Q: What chemical problem does this site pose?

A: The target, a siderophore-interacting protein from Actinomycetes, presents an aromatic-rich helix beside strands carrying both greasy and positively charged side chains. A binder has to cover the nonpolar surface while accommodating those charges. All structures and outcomes here are computed, not measured, and may be mistaken.

Q: The target sequence is: MTGTRTAQVIEQKPVYRMFPVEVARVQRLGPSFVRISFSAQCLRTFGAGGHDQRIKLVLPQPGRNLADFPEGPDWYQRWLGLPDEIRPNLRTYTVRAYRCEPAELDVDFVLHGGPGHGGPASNWAATAQPGDEIGLLGPDRPGTGRMWGCEWAPPATASPVIRTWA

The starting 77-residue minibinder is: GESVEEKVERIFNEFVKNEGKGSDDAMLEYLIKEFSKEERAYAVQLFGSLAIMDEIPEKLEKKLARILDRLLKAAKQ

Predicted structure:
Amino acid sequence: MTGTRTAQVIEQKPVYRMFPVEVARVQRLGPSFVRISFSAQCLRTFGAGGHDQRIKLVLPQPGRNLADFPEGPDWYQRWLGLPDEIRPNLRTYTVRAYRCEPAELDVDFVLHGGPGHGGPASNWAATAQPGDEIGLLGPDRPGTGRMWGCEWAPPATASPVIRTWA
Amino acid sequence: GESVEEKVERIFNEFVKNEGKGSDDAMLEYLIKEFSKEERAYAVQLFGSLAIMDEIPEKLEKKLARILDRLLKAAKQ
């Protein structure tokens, strides 16, 4: 049931939602690279699109939390209209791997040198610990069978694709 | 038939390709014709999803957001 299945090609554009997740594991891949595995039950409906699937990390402003990210059909307009000091930062990353059992999603991060040199996402990743919380904004496919998109991972030798915008 | 998803993708791609040319009112009127009031909340959610993931230019973001907000309000009419 697992392990040999791949995500089906999805021909329709899914609705995107924010998935509140926690860090399950942090794995150093080298001096400048870390892989973070995120875990949450809500990831069971994550609409994995296979290789090169992109998501946004949702990073609350300092002292704030994920409740600042708007819900409802107008979340985009409301997010865009938030004051700068409240609006969660969104940073694009590529899904490295996805699993349903347990529901997890891996992302590779480039660590930029020294404090204050990276953007908000790389700075967050540099000190992330298991149990830390963050948001993932990405495709949601409720009502699709988990078995159809339950597991996806590129070959272990595939290069991570990491794009950040400061 | 086009599904709601297919209509949204087609219209969004045209909006981006044409750099949002045309009046807000003309685009709103077009969207009202293309989407029934039952479809509009879902369509707005899909448009927002495309806008954020395709990272469209700021001026297009602002124009689209204005029009989508009006489309949702027009569902009350």

How do they meet?

A: The binder's helix 3 lies across the target's Val15, Tyr16, Pro73, Trp75 and Tyr76. Helix 4 follows target residues Asp74 to Leu80, and helix 1 reaches target Gln12 and Lys13. Every swap is in the binder, and each mutant is made from the template, the best design so far.

Q: Where is the Leu50Val, Ala65Phe mutant predicted to land relative to the template?

A: Far below it, with no reliable binding arrangement. Leu50, in helix 3, only grazes target Lys13, while Ala65, in helix 4, rests against target Gln77. A phenyl ring may crowd that spot, though either swap could be responsible.

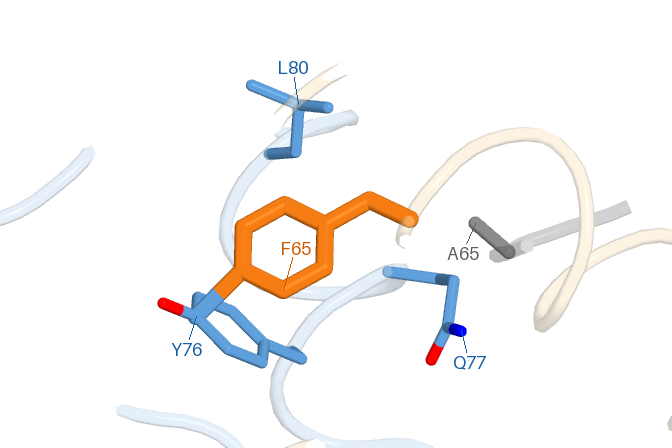
Ala65Phe near target Tyr76, Gln77 and Leu80, with the old side chain gray, the new one orange and target residues blue. Only one of the repeated predictions is pictured each time, with dashes for its possible hydrogen bonds; the text goes by what most predictions agree on, which may be fewer bonds.

Q: Does Gln45Glu with Asp54Asn improve predicted binding?

A: Yes, greatly, and this mutant becomes the template. Both swaps are in helix 3. Glu45 keeps glutamine's contact with target Pro73 but loses Val15, and residue 54 has no lasting target contact in either form. Binder Tyr42 and Met53 also let go of target Val15 and Arg54, respectively. A negative charge effectively moves along the helix, but the contacts don't explain the gain.

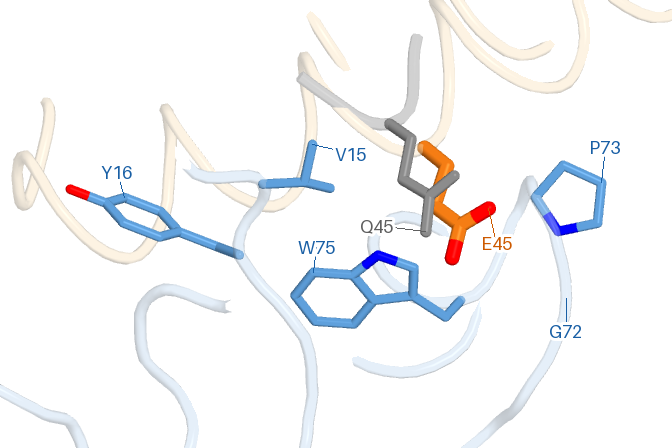
Gln45Glu among target Val15, Tyr16, Pro73 and Trp75.

Q: Tell me what Gly48Gln with Ala65Ser does to modelled affinity.

A: Lowers it sharply, leaving the placement uncertain. Gly48, in helix 3, skims target Trp75 and Tyr76, and glutamine may need room that glycine leaves empty. Serine also adds a hydroxyl where Ala65 meets target Gln77.

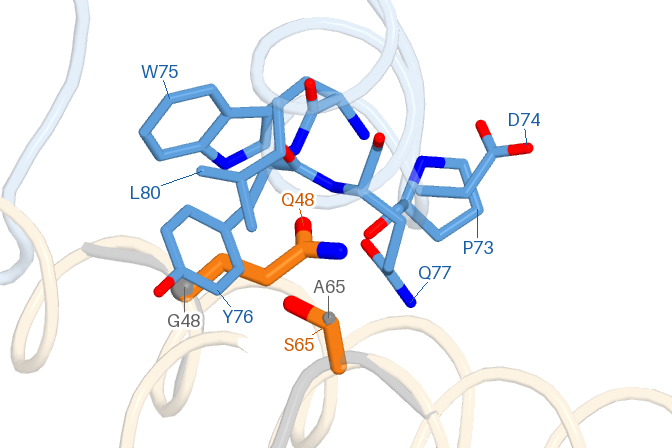
Gly48Gln and Ala65Ser overlaid on the template's pose, near target Trp75, Tyr76 and Gln77.

Q: Is Ala41Tyr with Gly48Ile expected to increase affinity?

A: No; a large decrease is expected, and no trustworthy complex emerges. Ala41, in helix 3, lies against target Pro73. Both swaps add bulk to the same helix face, plausibly holding it off the target.

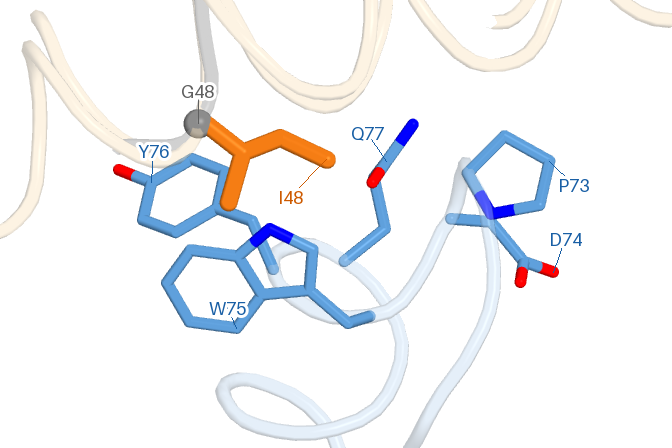
Gly48Ile overlaid on the template's pose, near target Pro73, Trp75 and Tyr76.

Q: Where do the predictions put Ala41Asn with Glu45Ser?

A: About level with the template, which stays. Asn41 still touches target Pro73, while Ser45 trades that proline for a hydrogen bond to target Trp75. Binder Glu5 replaces Glu9 against target Lys13. Both swapped positions seem to tolerate modest polar side chains.

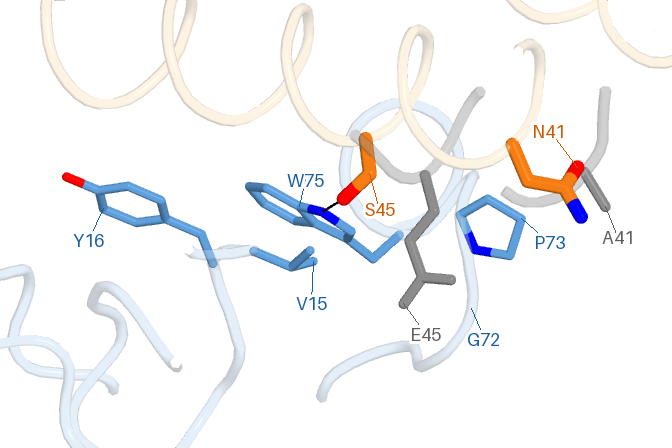
Ala41Asn and Glu45Ser near target Pro73 and Trp75.

Q: Is computed binding better with Ala65His and Asp69Lys?

A: No, it declines, and the binder sits differently. In the template, both helix 4 residues touch target Gln77, Asp69 through a hydrogen bond. His65 instead hydrogen-bonds to target Tyr76 and touches Trp79. Lys69 meets target Leu80 and forms a salt bridge with Asp84, but approaches the like charge of Arg87. These new contacts apparently don't repay leaving Gln77.

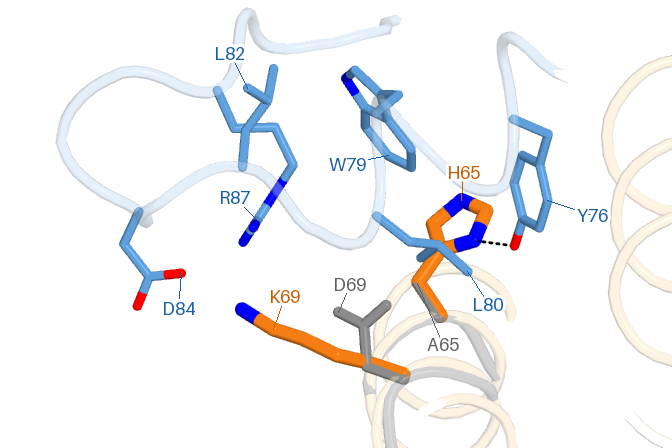
Ala65His and Asp69Lys near target Tyr76, Trp79, Asp84 and Arg87, with the old binder overlaid on the new pose.

Q: What does Glu5Val with Gly48Leu do to predicted affinity?

A: Cuts it severely, with no dependable docking. Glu5, in helix 1, has no persistent target contact in the template, so suspicion falls on leucine crowding the target's Trp75 and Tyr76.

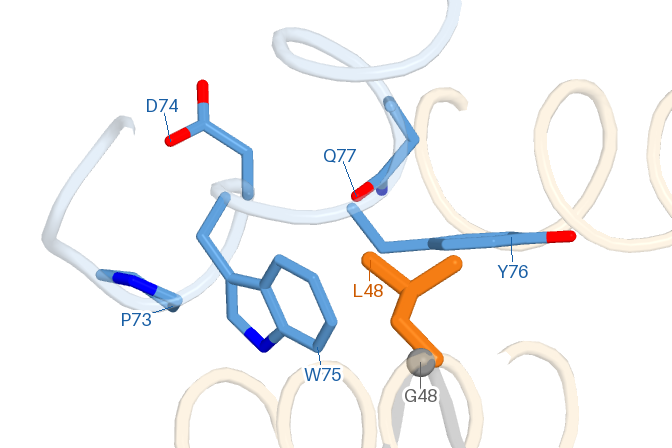
Gly48Leu overlaid on the template's pose, beside target Trp75 and Tyr76.

Q: Should we expect higher affinity from Glu9Lys with Ala51Lys?

A: No; a steep drop is expected, and the binder's position is unresolved. Glu9, in helix 1, forms a salt bridge with target Lys13, which lysine would likely repel. Ala51, in helix 3, nestles against target Tyr76, where a long charged chain may not fit. Either could suffice.

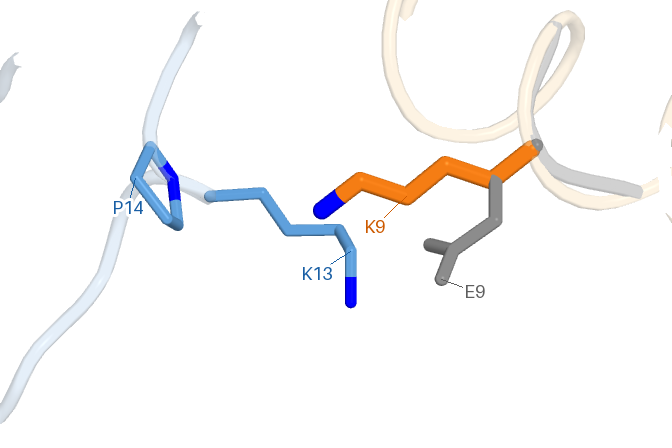
Glu9Lys overlaid on the template's pose, near target Lys13 and Pro14.

Q: Where does Glu45Phe with Leu50Glu land in the predictions?

A: Below the template. Phe45 keeps target Pro73, adds a backbone hydrogen bond to it, and reaches Tyr16 and Trp75. Residue 50 has no stable target contact before or after. The richer interface doesn't account for the decline; replacing leucine with a charge might disturb the binder itself.

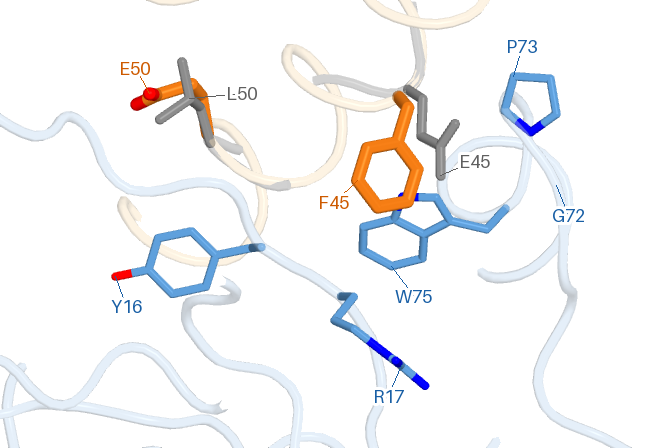
Glu45Phe and Leu50Glu with target Tyr16, Pro73 and Trp75.

Q: Does the Ser49Phe, Ile52Val mutant have improved predicted binding?

A: Yes, and it becomes the template. In helix 3, Ser49 touches only target Tyr16, whereas Phe49 spans Tyr16, Arg17 and Trp75. The shorter Val52 retains target Lys56, Trp75, Tyr76 and Leu90, giving up Trp79 and Leu137. Binder Glu45 gains a backbone hydrogen bond with target Trp75. A ring covering aromatic surface is a plausible cause, but neither swap appears alone.

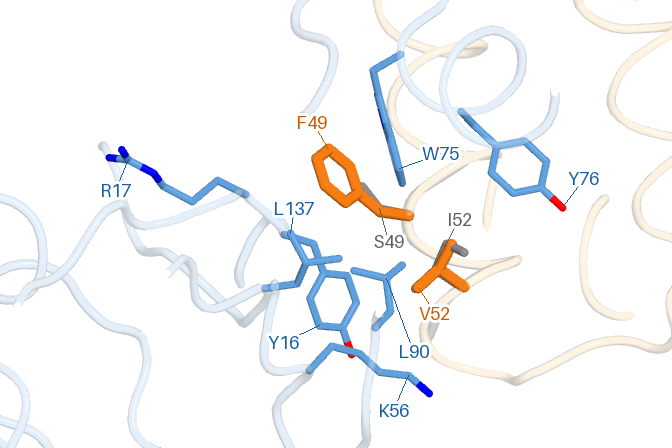
Ser49Phe and Ile52Val among target Tyr16, Arg17, Lys56, Trp75, Tyr76 and Leu90.

Q: Tell me how Gly48Ala with Leu68Val affects computed affinity.

A: It falls a long way. Ala48 presses against target Trp75 and Tyr76, which glycine only brushes, while shortening Leu68 in helix 4 nearly removes its contact with target Gln77. Binder Glu45 loses target Pro73 and Trp75, and binder Met53 loses target Tyr16. Even a methyl may wedge helix 3 away, though the valine could contribute.

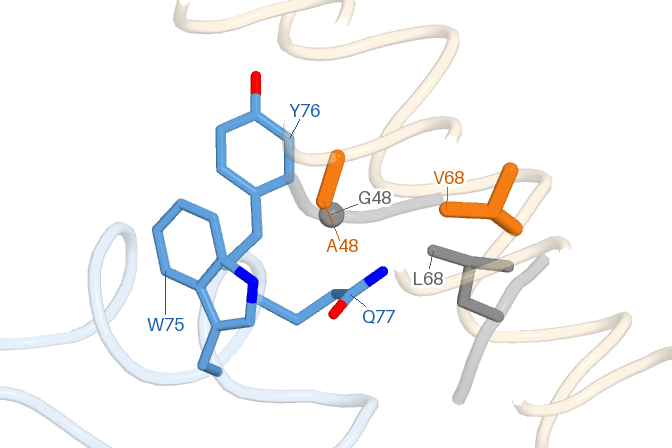
Gly48Ala and Leu68Val beside target Trp75, Tyr76 and Gln77.

Q: Is Gly48Ile with Val52Phe expected to raise affinity?

A: No; a major decrease is expected, without a credible bound structure. Both residues face target Trp75 and Tyr76, and enlarging them together probably overfills the space.

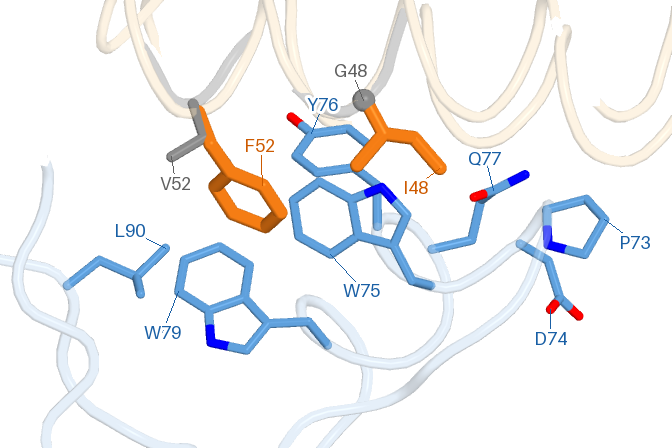
Gly48Ile and Val52Phe overlaid on the template's pose, near target Trp75, Tyr76, Trp79 and Leu90.

Q: Where is Val44Phe with Leu50Trp predicted to fall?

A: Below the template. In helix 3, Val44 grazes target Pro73 and Gln77, and Phe44 only the proline. Trp50 leans on target Tyr16 more firmly than leucine does. Meanwhile, binder Asp69 loses its hold on target Gln77, including the hydrogen bond, which may outweigh the added aromatic contact.

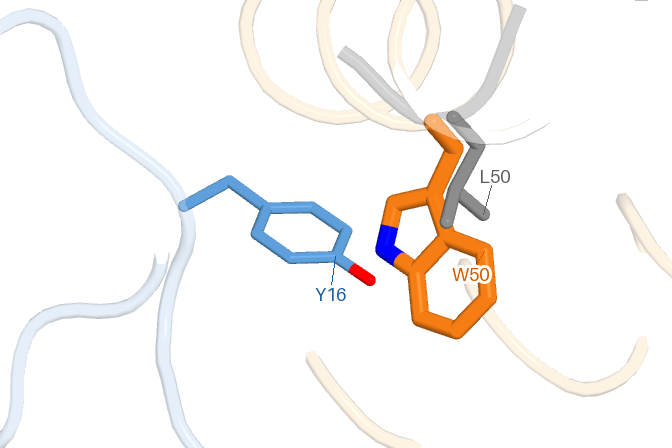
Leu50Trp beside target Tyr16.

Q: Does modelled binding improve with Val44Ile and Glu61Asp?

A: No, it is about the same, and the template stays. Ile44 remains as peripheral as valine. In helix 4, Glu61 lies against target Tyr76 and Leu80; the shorter Asp61 gives up the leucine but hydrogen-bonds to the tyrosine, which binder Leu64 now also touches. The exchange seems even.

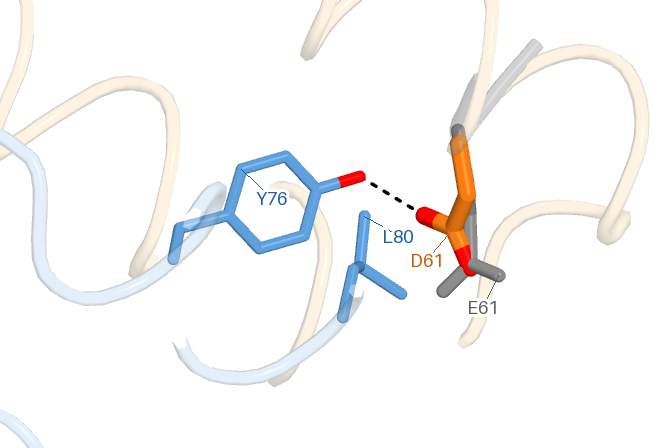
Glu61Asp near target Tyr76 and Leu80.

Q: What is the predicted effect of Ala65Ile with Asp69Gln on affinity?

A: A large loss, with no convincing placement. Both positions meet target Gln77. Branched isoleucine may crowd it, and replacing aspartate with a longer, neutral amide may upset the hydrogen bond.

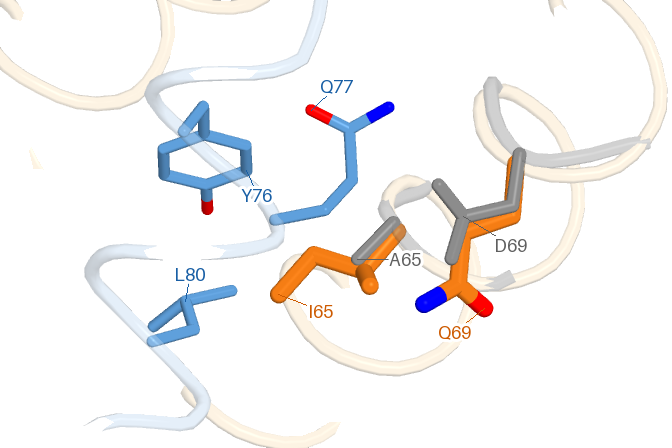
Ala65Ile and Asp69Gln overlaid on the template's pose, near target Tyr76, Gln77 and Leu80.

Q: Is an increase in affinity expected from Ala51Leu with Glu61Trp?

A: No; a large decrease is expected. Leu51 still meets target Tyr76, but Trp61 keeps only target Leu80, and binder Ala65 parts from target Gln77. Extra bulk around the tyrosine may push helix 4 out of place.

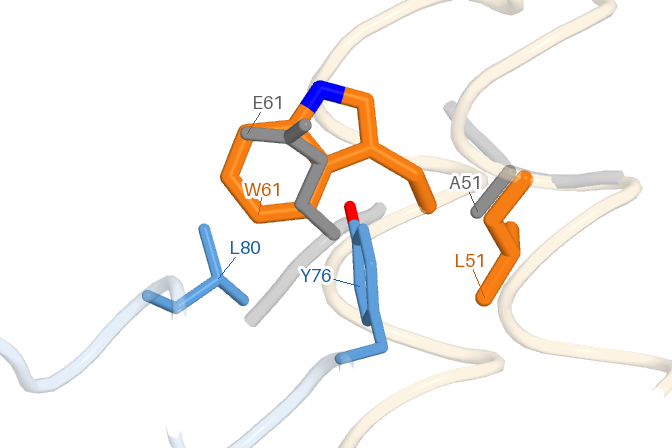
Ala51Leu and Glu61Trp beside target Tyr76 and Leu80.

Q: Which design comes out best overall?

A: The one carrying Gln45Glu, Ser49Phe, Ile52Val and Asp54Asn. It is predicted to bind far better than the start, with a confidently modelled interface.

Its sequence is: GESVEEKVERIFNEFVKNEGKGSDDAMLEYLIKEFSKEERAYAVELFGFLAVMNEIPEKLEKKLARILDRLLKAAKQ

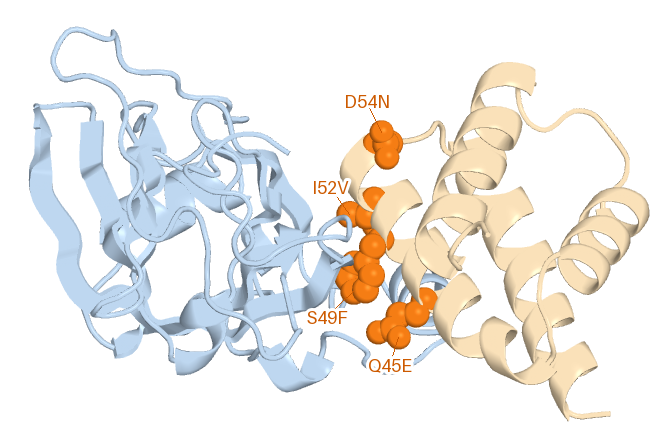
The final complex, target pale blue and binder pale orange, with side chains that differ from the start as orange spheres.

Q: What does this target want from a binder?

A: The predictions favor a close-fitting helix 3: aromatic Phe49 over target Tyr16, Arg17 and Trp75, compact Val52 against Trp75, Tyr76 and Leu90, and Met53 along Tyr16, Ile55 and Lys56. Binder positions 41 and 45 accept polar side chains, and Glu45 is favored together with Asn54.

They also favor acidic partners for the target's lysines: binder Glu9 for Lys13, and loop residue Glu55 for Lys56, with a hydrogen bond to target Thr92. In helix 4, Glu61 or Asp61 suits target Tyr76, while small Ala65, nonpolar Leu68 and hydrogen-bonding Asp69 surround target Gln77.

What they disfavor is bulk at the close approaches. Every mutant replacing binder Gly48, Ala51 or Ala65 fares worse, as does every one replacing Leu50. Since all swaps come in pairs, individual blame remains an inference, but the pattern favors keeping Leu50, leaving those small residues small, and avoiding a positive charge opposite target Lys13.